# Side-chain swaps in a minibinder for 7-carboxy-7-deazaguanine synthase

The target is 7-carboxy-7-deazaguanine synthase from Bacteroidota.

Target sequence: MSQNNTNQLPVVEEFYTLQGEGFYTGTAAYFVRLAGCDVGCHWCDSKPSWQSFPHQWIETQELAQRIVNNPSKHLVLTGGEPFLHDLTLLTSIIKKNGIITHIETSGTSNYSGDWDWISLSPKPWQPPLLEFYDKAHELKVIIQTPDDFKWAEECALKASKNCQLFLQPEWSVFNKITPIIVEYIKTHTQWRISIQSHKFMKIQ

Starting binder: QPDYTGFKDPLDALRAFMKYVTESYLKEDGEGLTEYSVQYLKYYFLKAFEAYQNGEISSEELMAEVKKLQ

This is the structural model for those sequences.
């Protein structure tokens, strides 16, 4: 039931900027953030503060037209968890019109739609559904403490051989953890670093 | 984040942790910890504390796990 609205989507924000993370860092894309969080966690009692996120229900065909008109011809769909929504109609329209479709997901809801690039960001407290490891084109694991490399390696073992592997410093500990990530990658060269470069450029 | 190395009683460390996370979570509207960090700290701290309460780890082992979160 959580993936059943195809005629309208709850949009938090739209903006045209550069991708700051992962494999496509530095490329221009139209960004759409959808409302909705997959919050099955019992200890997450501050949920009411998240329910106040402003969003606007937009007709899927209208949103698609905005995406089709963007100069880069690239979409990055993100959110809370965008797969909470059935994305089949949206992607069918925009791909027919030549849009390259990227999605950023935690992989915790059923797959829908047609995506050229899937960025999977697994979280230990709510791991991805196994199917996402086969589908992901990049695995971007956030590192907050050195113990998280074990989690990253466990996730990478599940990913396809062609999946691009990224370790990303958690922002609030960036200065502390980044040197440790750098040294880790120098001895585990299948990994690359992903930096939230948009935070340094002061862009959205 | 509080320095937990001075606590001898795990309950005092828990109280300090919950206070820190609660206050930082209330600030997430533009200040304090990122949403990722709040979820991360809640998950790992409470997991370690439950292990301690269940007798699976000692108070010293709990404090070592909590130290990693600083």

Every structure and binding outcome here is computed, and none is measured.

## Tyrosine 36 to phenylalanine

If the binder takes on tyrosine 36 to phenylalanine, its predicted engagement with the target is severely impaired. Tyr36, in the binder's second helix, rests against target Lys123, Trp125, Ile142 and Glu170. Phenylalanine keeps the ring and lacks only the hydroxyl, yet the mutant has no reliable bound position. A polar tip may suit a site lined partly by charged residues, although no hydrogen bond is seen to confirm this. The starting design remains the incumbent, the best so far.

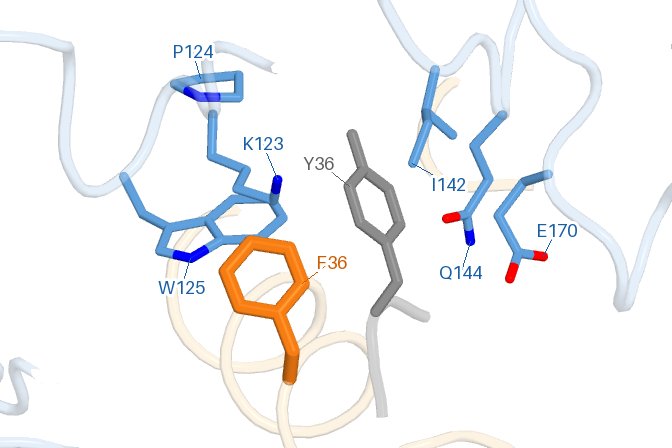
Tyrosine 36 to phenylalanine, overlaid on the earlier pose, with the old side chain gray, the new one orange, and target residues including Lys123, Trp125, Ile142 and Glu170 blue. Dashes in these pictures mark polar contacts in a single prediction; the description keeps to bonds found in a majority of the models.

## Glycine 6 to lysine, leucine 11 to glutamine, serine 37 to alanine

With glycine 6 to lysine, leucine 11 to glutamine and serine 37 to alanine, the binder is predicted to grip better. Positions 6, in a loop, and 11, in the first helix, make no steady target contact before or after. Ser37, in the second helix, hydrogen-bonds to target Gln144, Glu170 and Ser172, which alanine only grazes. Alanine's preference for helices may offset the lost bonds, but no swap can be credited alone. All three carry forward.

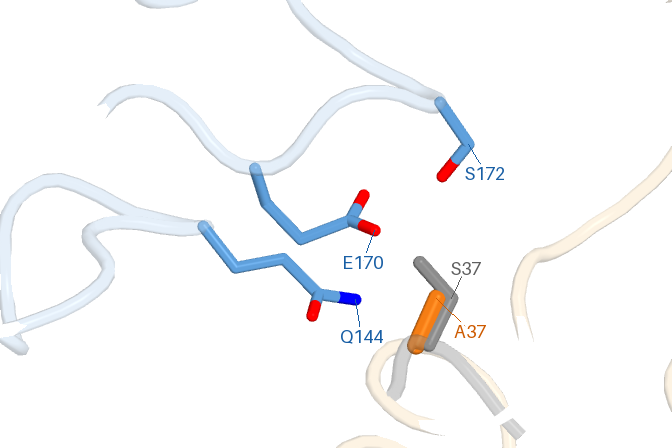
Serine 37 to alanine beside target Gln144, Glu170 and Ser172.

## Alanine 37 to glutamate

Relative to the incumbent, alanine 37 to glutamate is predicted to disfavor complex formation. The longer side chain hydrogen-bonds to target Ser172 but brings a negative charge close to target Glu170, and the binder adopts a different pose. Repulsion plausibly costs more than the bond repays, and Ala37 stays.

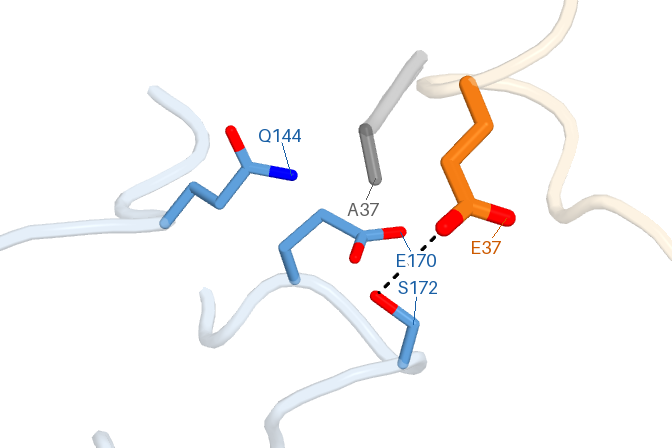
Alanine 37 to glutamate with target Gln144, Glu170 and Ser172.

## Tyrosine 25 to isoleucine, tyrosine 43 to tryptophan, glutamine 70 to tryptophan

For tyrosine 25 to isoleucine, tyrosine 43 to tryptophan and glutamine 70 to tryptophan, computed affinity falls far below the incumbent's. In the incumbent, first-helix Tyr25 has no steady partner, second-helix Tyr43 lies against target Pro124 and Trp125, and the backbone of terminal Gln70 hydrogen-bonds to target Lys176. The mutant cannot be placed with confidence. A larger ring at 43 might crowd its site, though the other swaps could also be responsible.

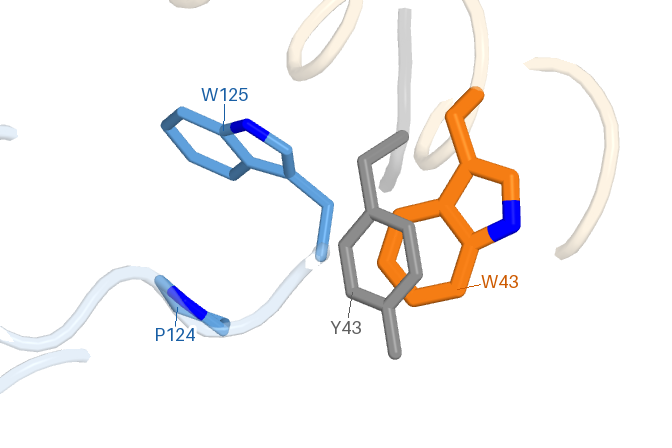
Tyrosine 43 to tryptophan, overlaid on the earlier pose, near target Pro124 and Trp125.

## Alanine 37 to serine, tyrosine 40 to histidine

The mutant with alanine 37 to serine and tyrosine 40 to histidine shows much poorer predicted binding, with no dependable pose. Tyr40, in the second helix, nestles against target Trp125, Gln144, Thr145 and Asp148 and hydrogen-bonds to Thr145 and Asp148. The shorter histidine may be unable to span this patch. Since the starting design docks with Ser37, suspicion leans toward the histidine, without proof.

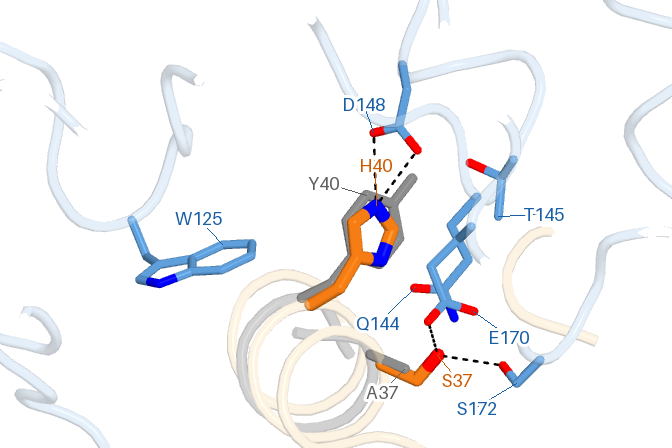
Tyrosine 40 to histidine and alanine 37 to serine among target Trp125, Gln144, Thr145, Asp148 and Glu170.

## Glycine 32 to proline, leucine 41 to methionine

If the binder takes on glycine 32 to proline and leucine 41 to methionine, its engagement is expected to be enhanced. Before and after, loop position 32 only brushes target Ser172, and second-helix position 41 only brushes target Gln144. The gains appear elsewhere: binder Gln11 hydrogen-bonds to the backbone of target Trp43, binder Arg15 forms a salt bridge with target Asp45, and the backbone of binder Thr34 bonds to target Ser172.

Proline restricts backbone motion and may steady the loop, while methionine may adjust how the helices pack. These possibilities are not separated, and both swaps join the incumbent.

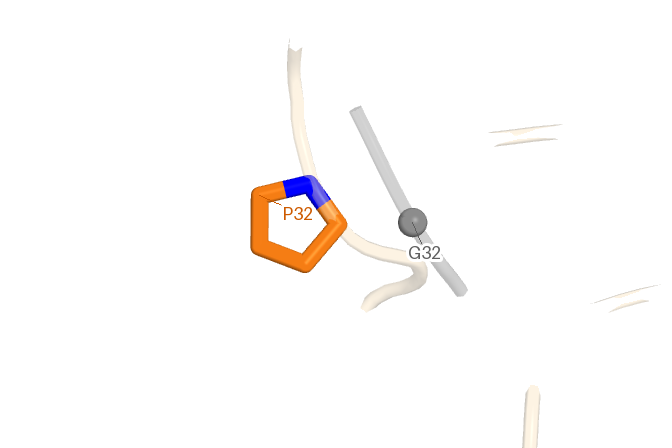
Glycine 32 to proline, with no target residue near enough to draw.

## Lysine 42 to arginine, tyrosine 44 to leucine

Against the incumbent, lysine 42 to arginine with tyrosine 44 to leucine is predicted to disfavor the complex. Both sit in the second helix. Where Lys42 leans on target Trp43, arginine bonds to that residue's backbone and forms a salt bridge with target Asp45. Binder Gln11 and Arg15 lose those same interactions, so the arginine may simply displace them. Leucine also gives up the contact that Tyr44 makes with target Pro124. Neither swap is kept.

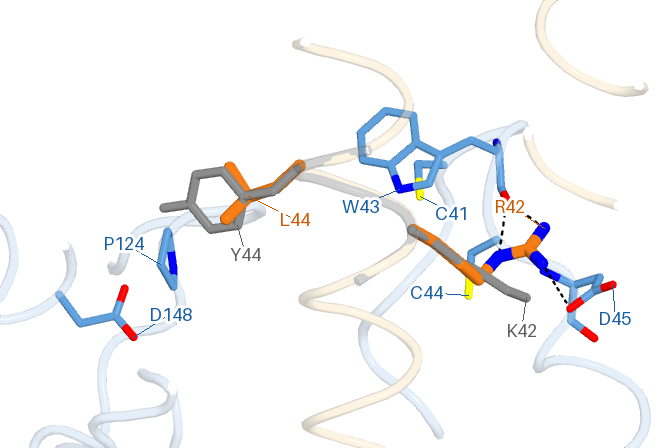
Lysine 42 to arginine and tyrosine 44 to leucine, with target Trp43, Asp45 and Pro124.

## Tyrosine 36 to methionine, alanine 37 to asparagine

For tyrosine 36 to methionine with alanine 37 to asparagine, predicted affinity is greatly diminished, and no trustworthy pose emerges. Methionine removes the flat ring lying against target Trp125 and Ile142, while asparagine adds bulk beside target Gln144, Glu170 and Ser172. Either could unseat the helix, given the earlier losses at each position.

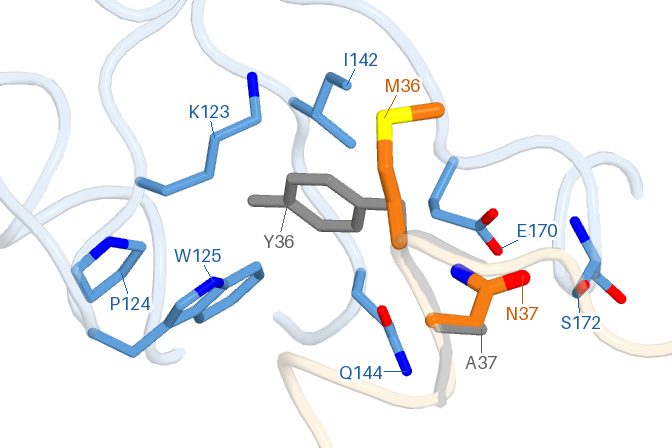
Tyrosine 36 to methionine and alanine 37 to asparagine, overlaid on the earlier pose, near target Trp125, Ile142, Gln144 and Glu170.

## Leucine 14 to phenylalanine, arginine 15 to valine, tyrosine 36 to histidine

The mutant carrying leucine 14 to phenylalanine, arginine 15 to valine and tyrosine 36 to histidine shows far poorer modelled binding, and its placement is uncertain. In the first helix, phenylalanine enlarges a residue that just reaches target Cys44, and valine cannot keep the salt bridge to target Asp45. Histidine offers a smaller, more polar ring to the site that Tyr36 fills. The loss fits a need for tyrosine there, but the blame may be shared.

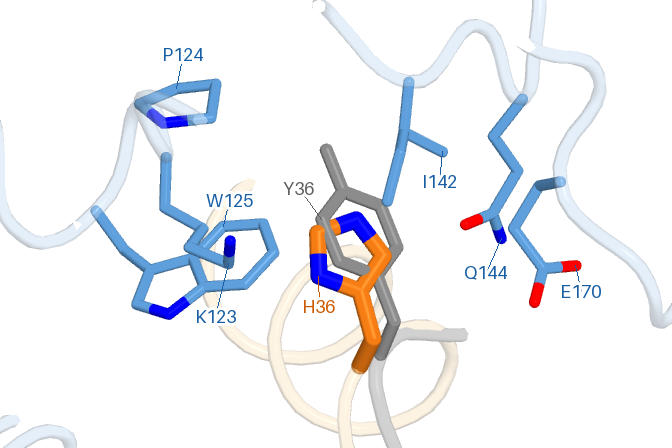
Tyrosine 36 to histidine, overlaid on the earlier pose, among target Lys123, Trp125, Ile142 and Glu170.

## Leucine 33 to serine

If the binder takes on leucine 33 to serine, its predicted engagement is badly impaired. This loop residue only skims target Ser172, so its contacts do not explain why the mutant lacks a credible pose. One possibility is that the hydrophobic leucine anchors the loop within the binder, which a small polar serine would do poorly.

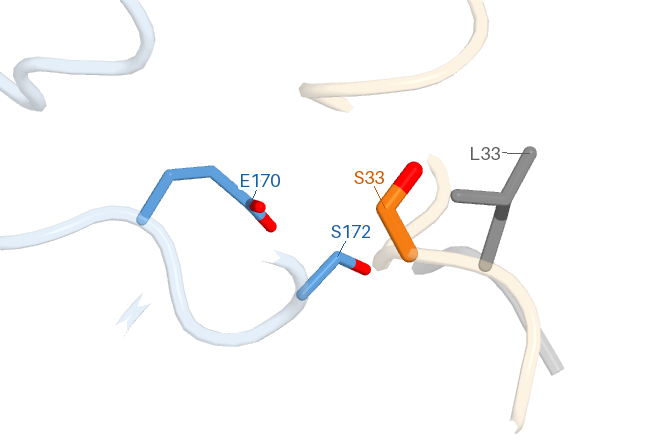
Leucine 33 to serine, overlaid on the earlier pose, near target Glu170 and Ser172.

## Aspartate 29 to asparagine

With aspartate 29 to asparagine, the binder is expected to grip the target better. This first-helix swap removes a negative charge with little change of shape. Asp29 grazes target Ser172, and Asn29 makes no lasting contact. However, binder Tyr25 now rests on target Ser172 and hydrogen-bonds to its backbone, and binder Glu35 bonds to target Ser49. Losing the charge may let this region settle more closely against the target. Asn29 enters the incumbent.

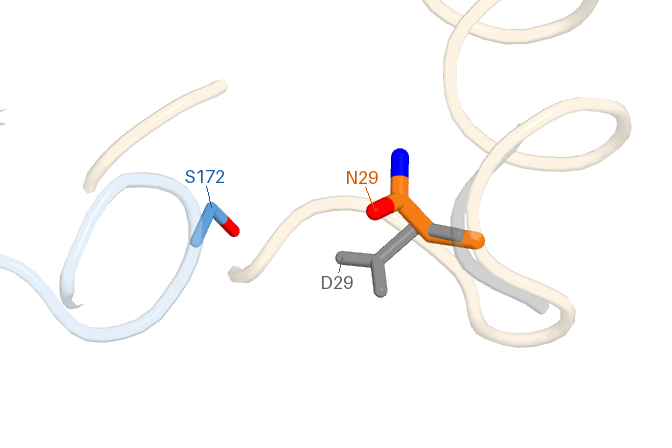
Aspartate 29 to asparagine near target Ser172.

## Glutamine 11 to leucine, alanine 37 to serine, tyrosine 40 to histidine

Relative to the incumbent, glutamine 11 to leucine, alanine 37 to serine and tyrosine 40 to histidine are predicted to disfavor complex formation. Leucine cannot make the hydrogen bonds that Gln11 offers the target backbone at Trp43 and Asp45, and binder positions 11 and 14 both stop packing against target Cys44. Ser37 bonds to target Gln144 and Glu170. His40 keeps much of the tyrosine's footprint, including the bond to target Asp148, but loses target Thr145.

The serine and histidine pair thus docks here, unlike before, suggesting that its effect depends on the surrounding sequence. The incumbent stands.

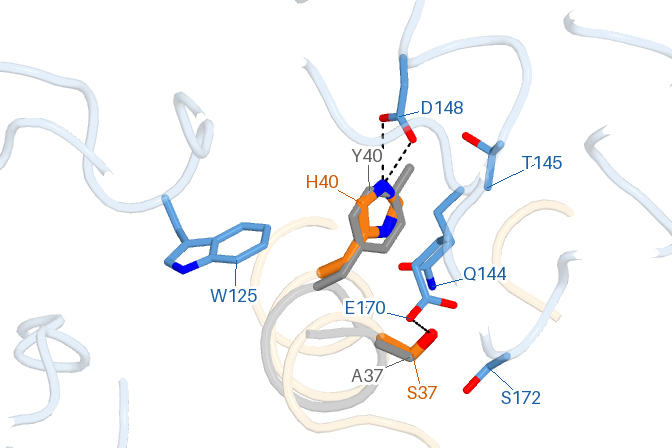
Tyrosine 40 to histidine and alanine 37 to serine, with target Gln144, Thr145, Asp148 and Glu170.

## Glutamate 31 to serine, lysine 68 to glutamine

For glutamate 31 to serine with lysine 68 to glutamine, computed affinity drops steeply, leaving no convincing bound arrangement. Loop residue Glu31 hardly reaches target Trp171, whereas third-helix Lys68 forms a salt bridge with target Asp147. Neutral glutamine cannot preserve that charge pair, a plausible cause, though an effect on the loop is not excluded.

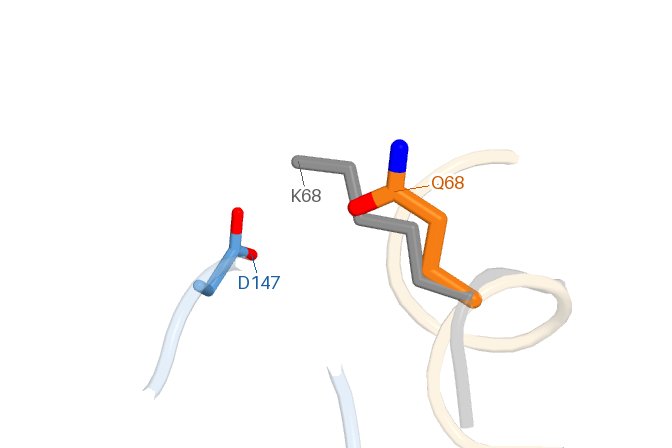
Lysine 68 to glutamine, overlaid on the earlier pose, beside target Asp147.

## Glutamate 35 to aspartate, alanine 37 to methionine, leucine 46 to isoleucine

The mutant with glutamate 35 to aspartate, alanine 37 to methionine and leucine 46 to isoleucine shows much poorer predicted binding. All lie in the second helix. Glu35 bonds to target Ser49 and lies against target Trp50, but the shorter aspartate only brushes Ser49. Isoleucine, branched nearer the backbone, loses the leucine's contact with target Trp43. Met37 presses on target Ser172, while binder Gln11 and Leu14 slip off target Cys44 and Gln11 loses its bond to target Asp45. Lost reach and added bulk may both contribute.

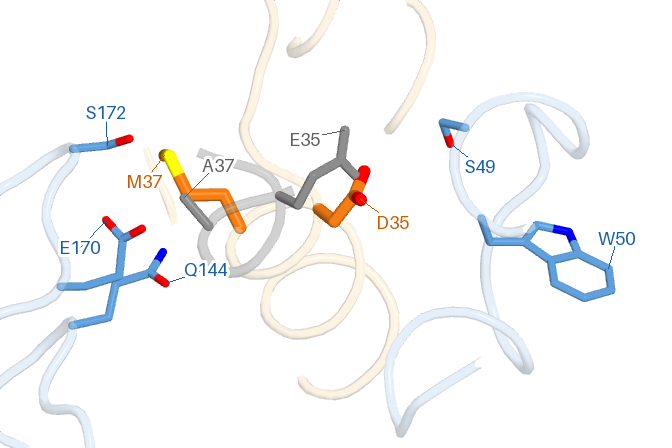
Alanine 37 to methionine and glutamate 35 to aspartate, with target Ser49, Trp50, Glu170 and Ser172.

## Glutamate 35 to leucine, alanine 37 to methionine

If the binder takes on glutamate 35 to leucine and alanine 37 to methionine, its engagement is expected to be greatly impaired. Leucine abandons target Ser49 and Trp50 and merely grazes target Cys37. Binder Met37 packs against target Gln144, Glu170 and Ser172, and binder Gln39 gains a hydrogen bond to target Trp125. Yet the same first-helix contacts with target Cys44 and Asp45 disappear again, hinting that the shared methionine acts as a wedge.

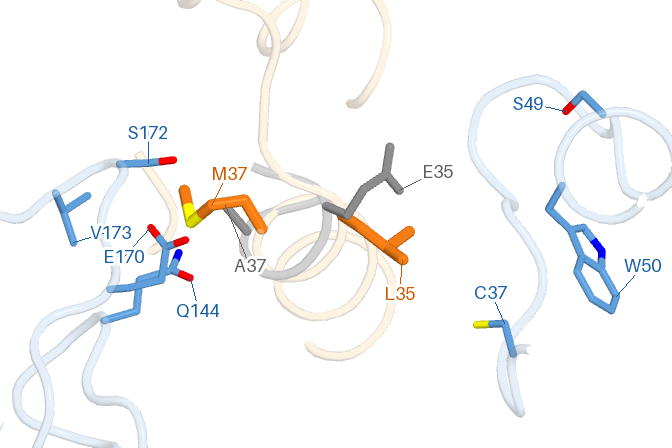
Alanine 37 to methionine and glutamate 35 to leucine, with target Cys37, Ser49, Trp50, Gln144, Glu170 and Ser172.

## Alanine 37 to methionine, tyrosine 44 to alanine

With alanine 37 to methionine and tyrosine 44 to alanine, the binder's modelled grip is far worse. Ala44 no longer reaches target Pro124, the pose shifts, and binder Met37 and Tyr36 lean on target Gln144. Binder Gln11 and Arg15 lose target Asp45, and binder Leu14 loses target Cys44. First-helix losses accompany every Met37 mutant, which supports the wedge idea, although methionine is never tested alone.

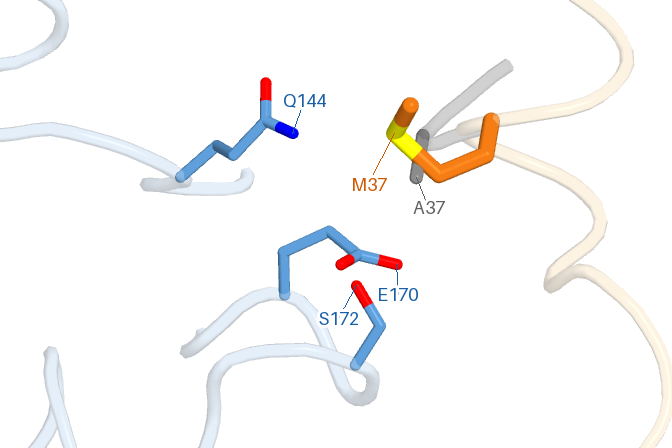
Alanine 37 to methionine beside target Gln144, Glu170 and Ser172.

## The final design

The best design is the incumbent established by aspartate 29 to asparagine. It also carries Lys6, Gln11, Pro32, Ala37 and Met41, has a confidently modelled interface, and is predicted to bind far better than the start.

Final binder: QPDYTKFKDPQDALRAFMKYVTESYLKENGEPLTEYAVQYMKYYFLKAFEAYQNGEISSEELMAEVKKLQ

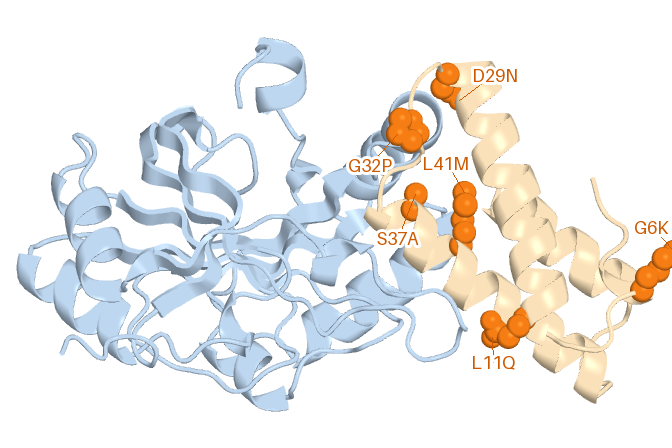
The whole final complex, with the target pale blue, the binder pale orange, and side chains that differ from the start as orange spheres.

## What this target wants from a binder

The predictions favor a second helix rich in tyrosine. Tyr36 fills the site at target Lys123, Trp125, Ile142 and Glu170, where even phenylalanine falls far short. Tyr40 combines packing with hydrogen bonds to target Thr145 and Asp148, while Tyr43 and Tyr44 cover target Pro124. Position 37 appears best kept small and neutral, as alanine.

Around this core, with less evidence for each residue alone, they favor polar side chains long enough to reach their partners: Gln11 to the target backbone at Trp43 and Asp45, Glu35 to target Ser49, and positive Arg15 and Lys68 to target Asp45 and Asp147, respectively. Hydrophobic Leu14 and Leu46 cover target Cys44 and Trp43. Despite little direct contact, the binder also fares better with Asn29, Leu33, and Pro32 paired with Met41.

The predictions argue against replacing the interface tyrosines, putting negative charge or bulk at 37, and gaining a local contact at the expense of the first helix's hold on target Trp43, Cys44 and Asp45.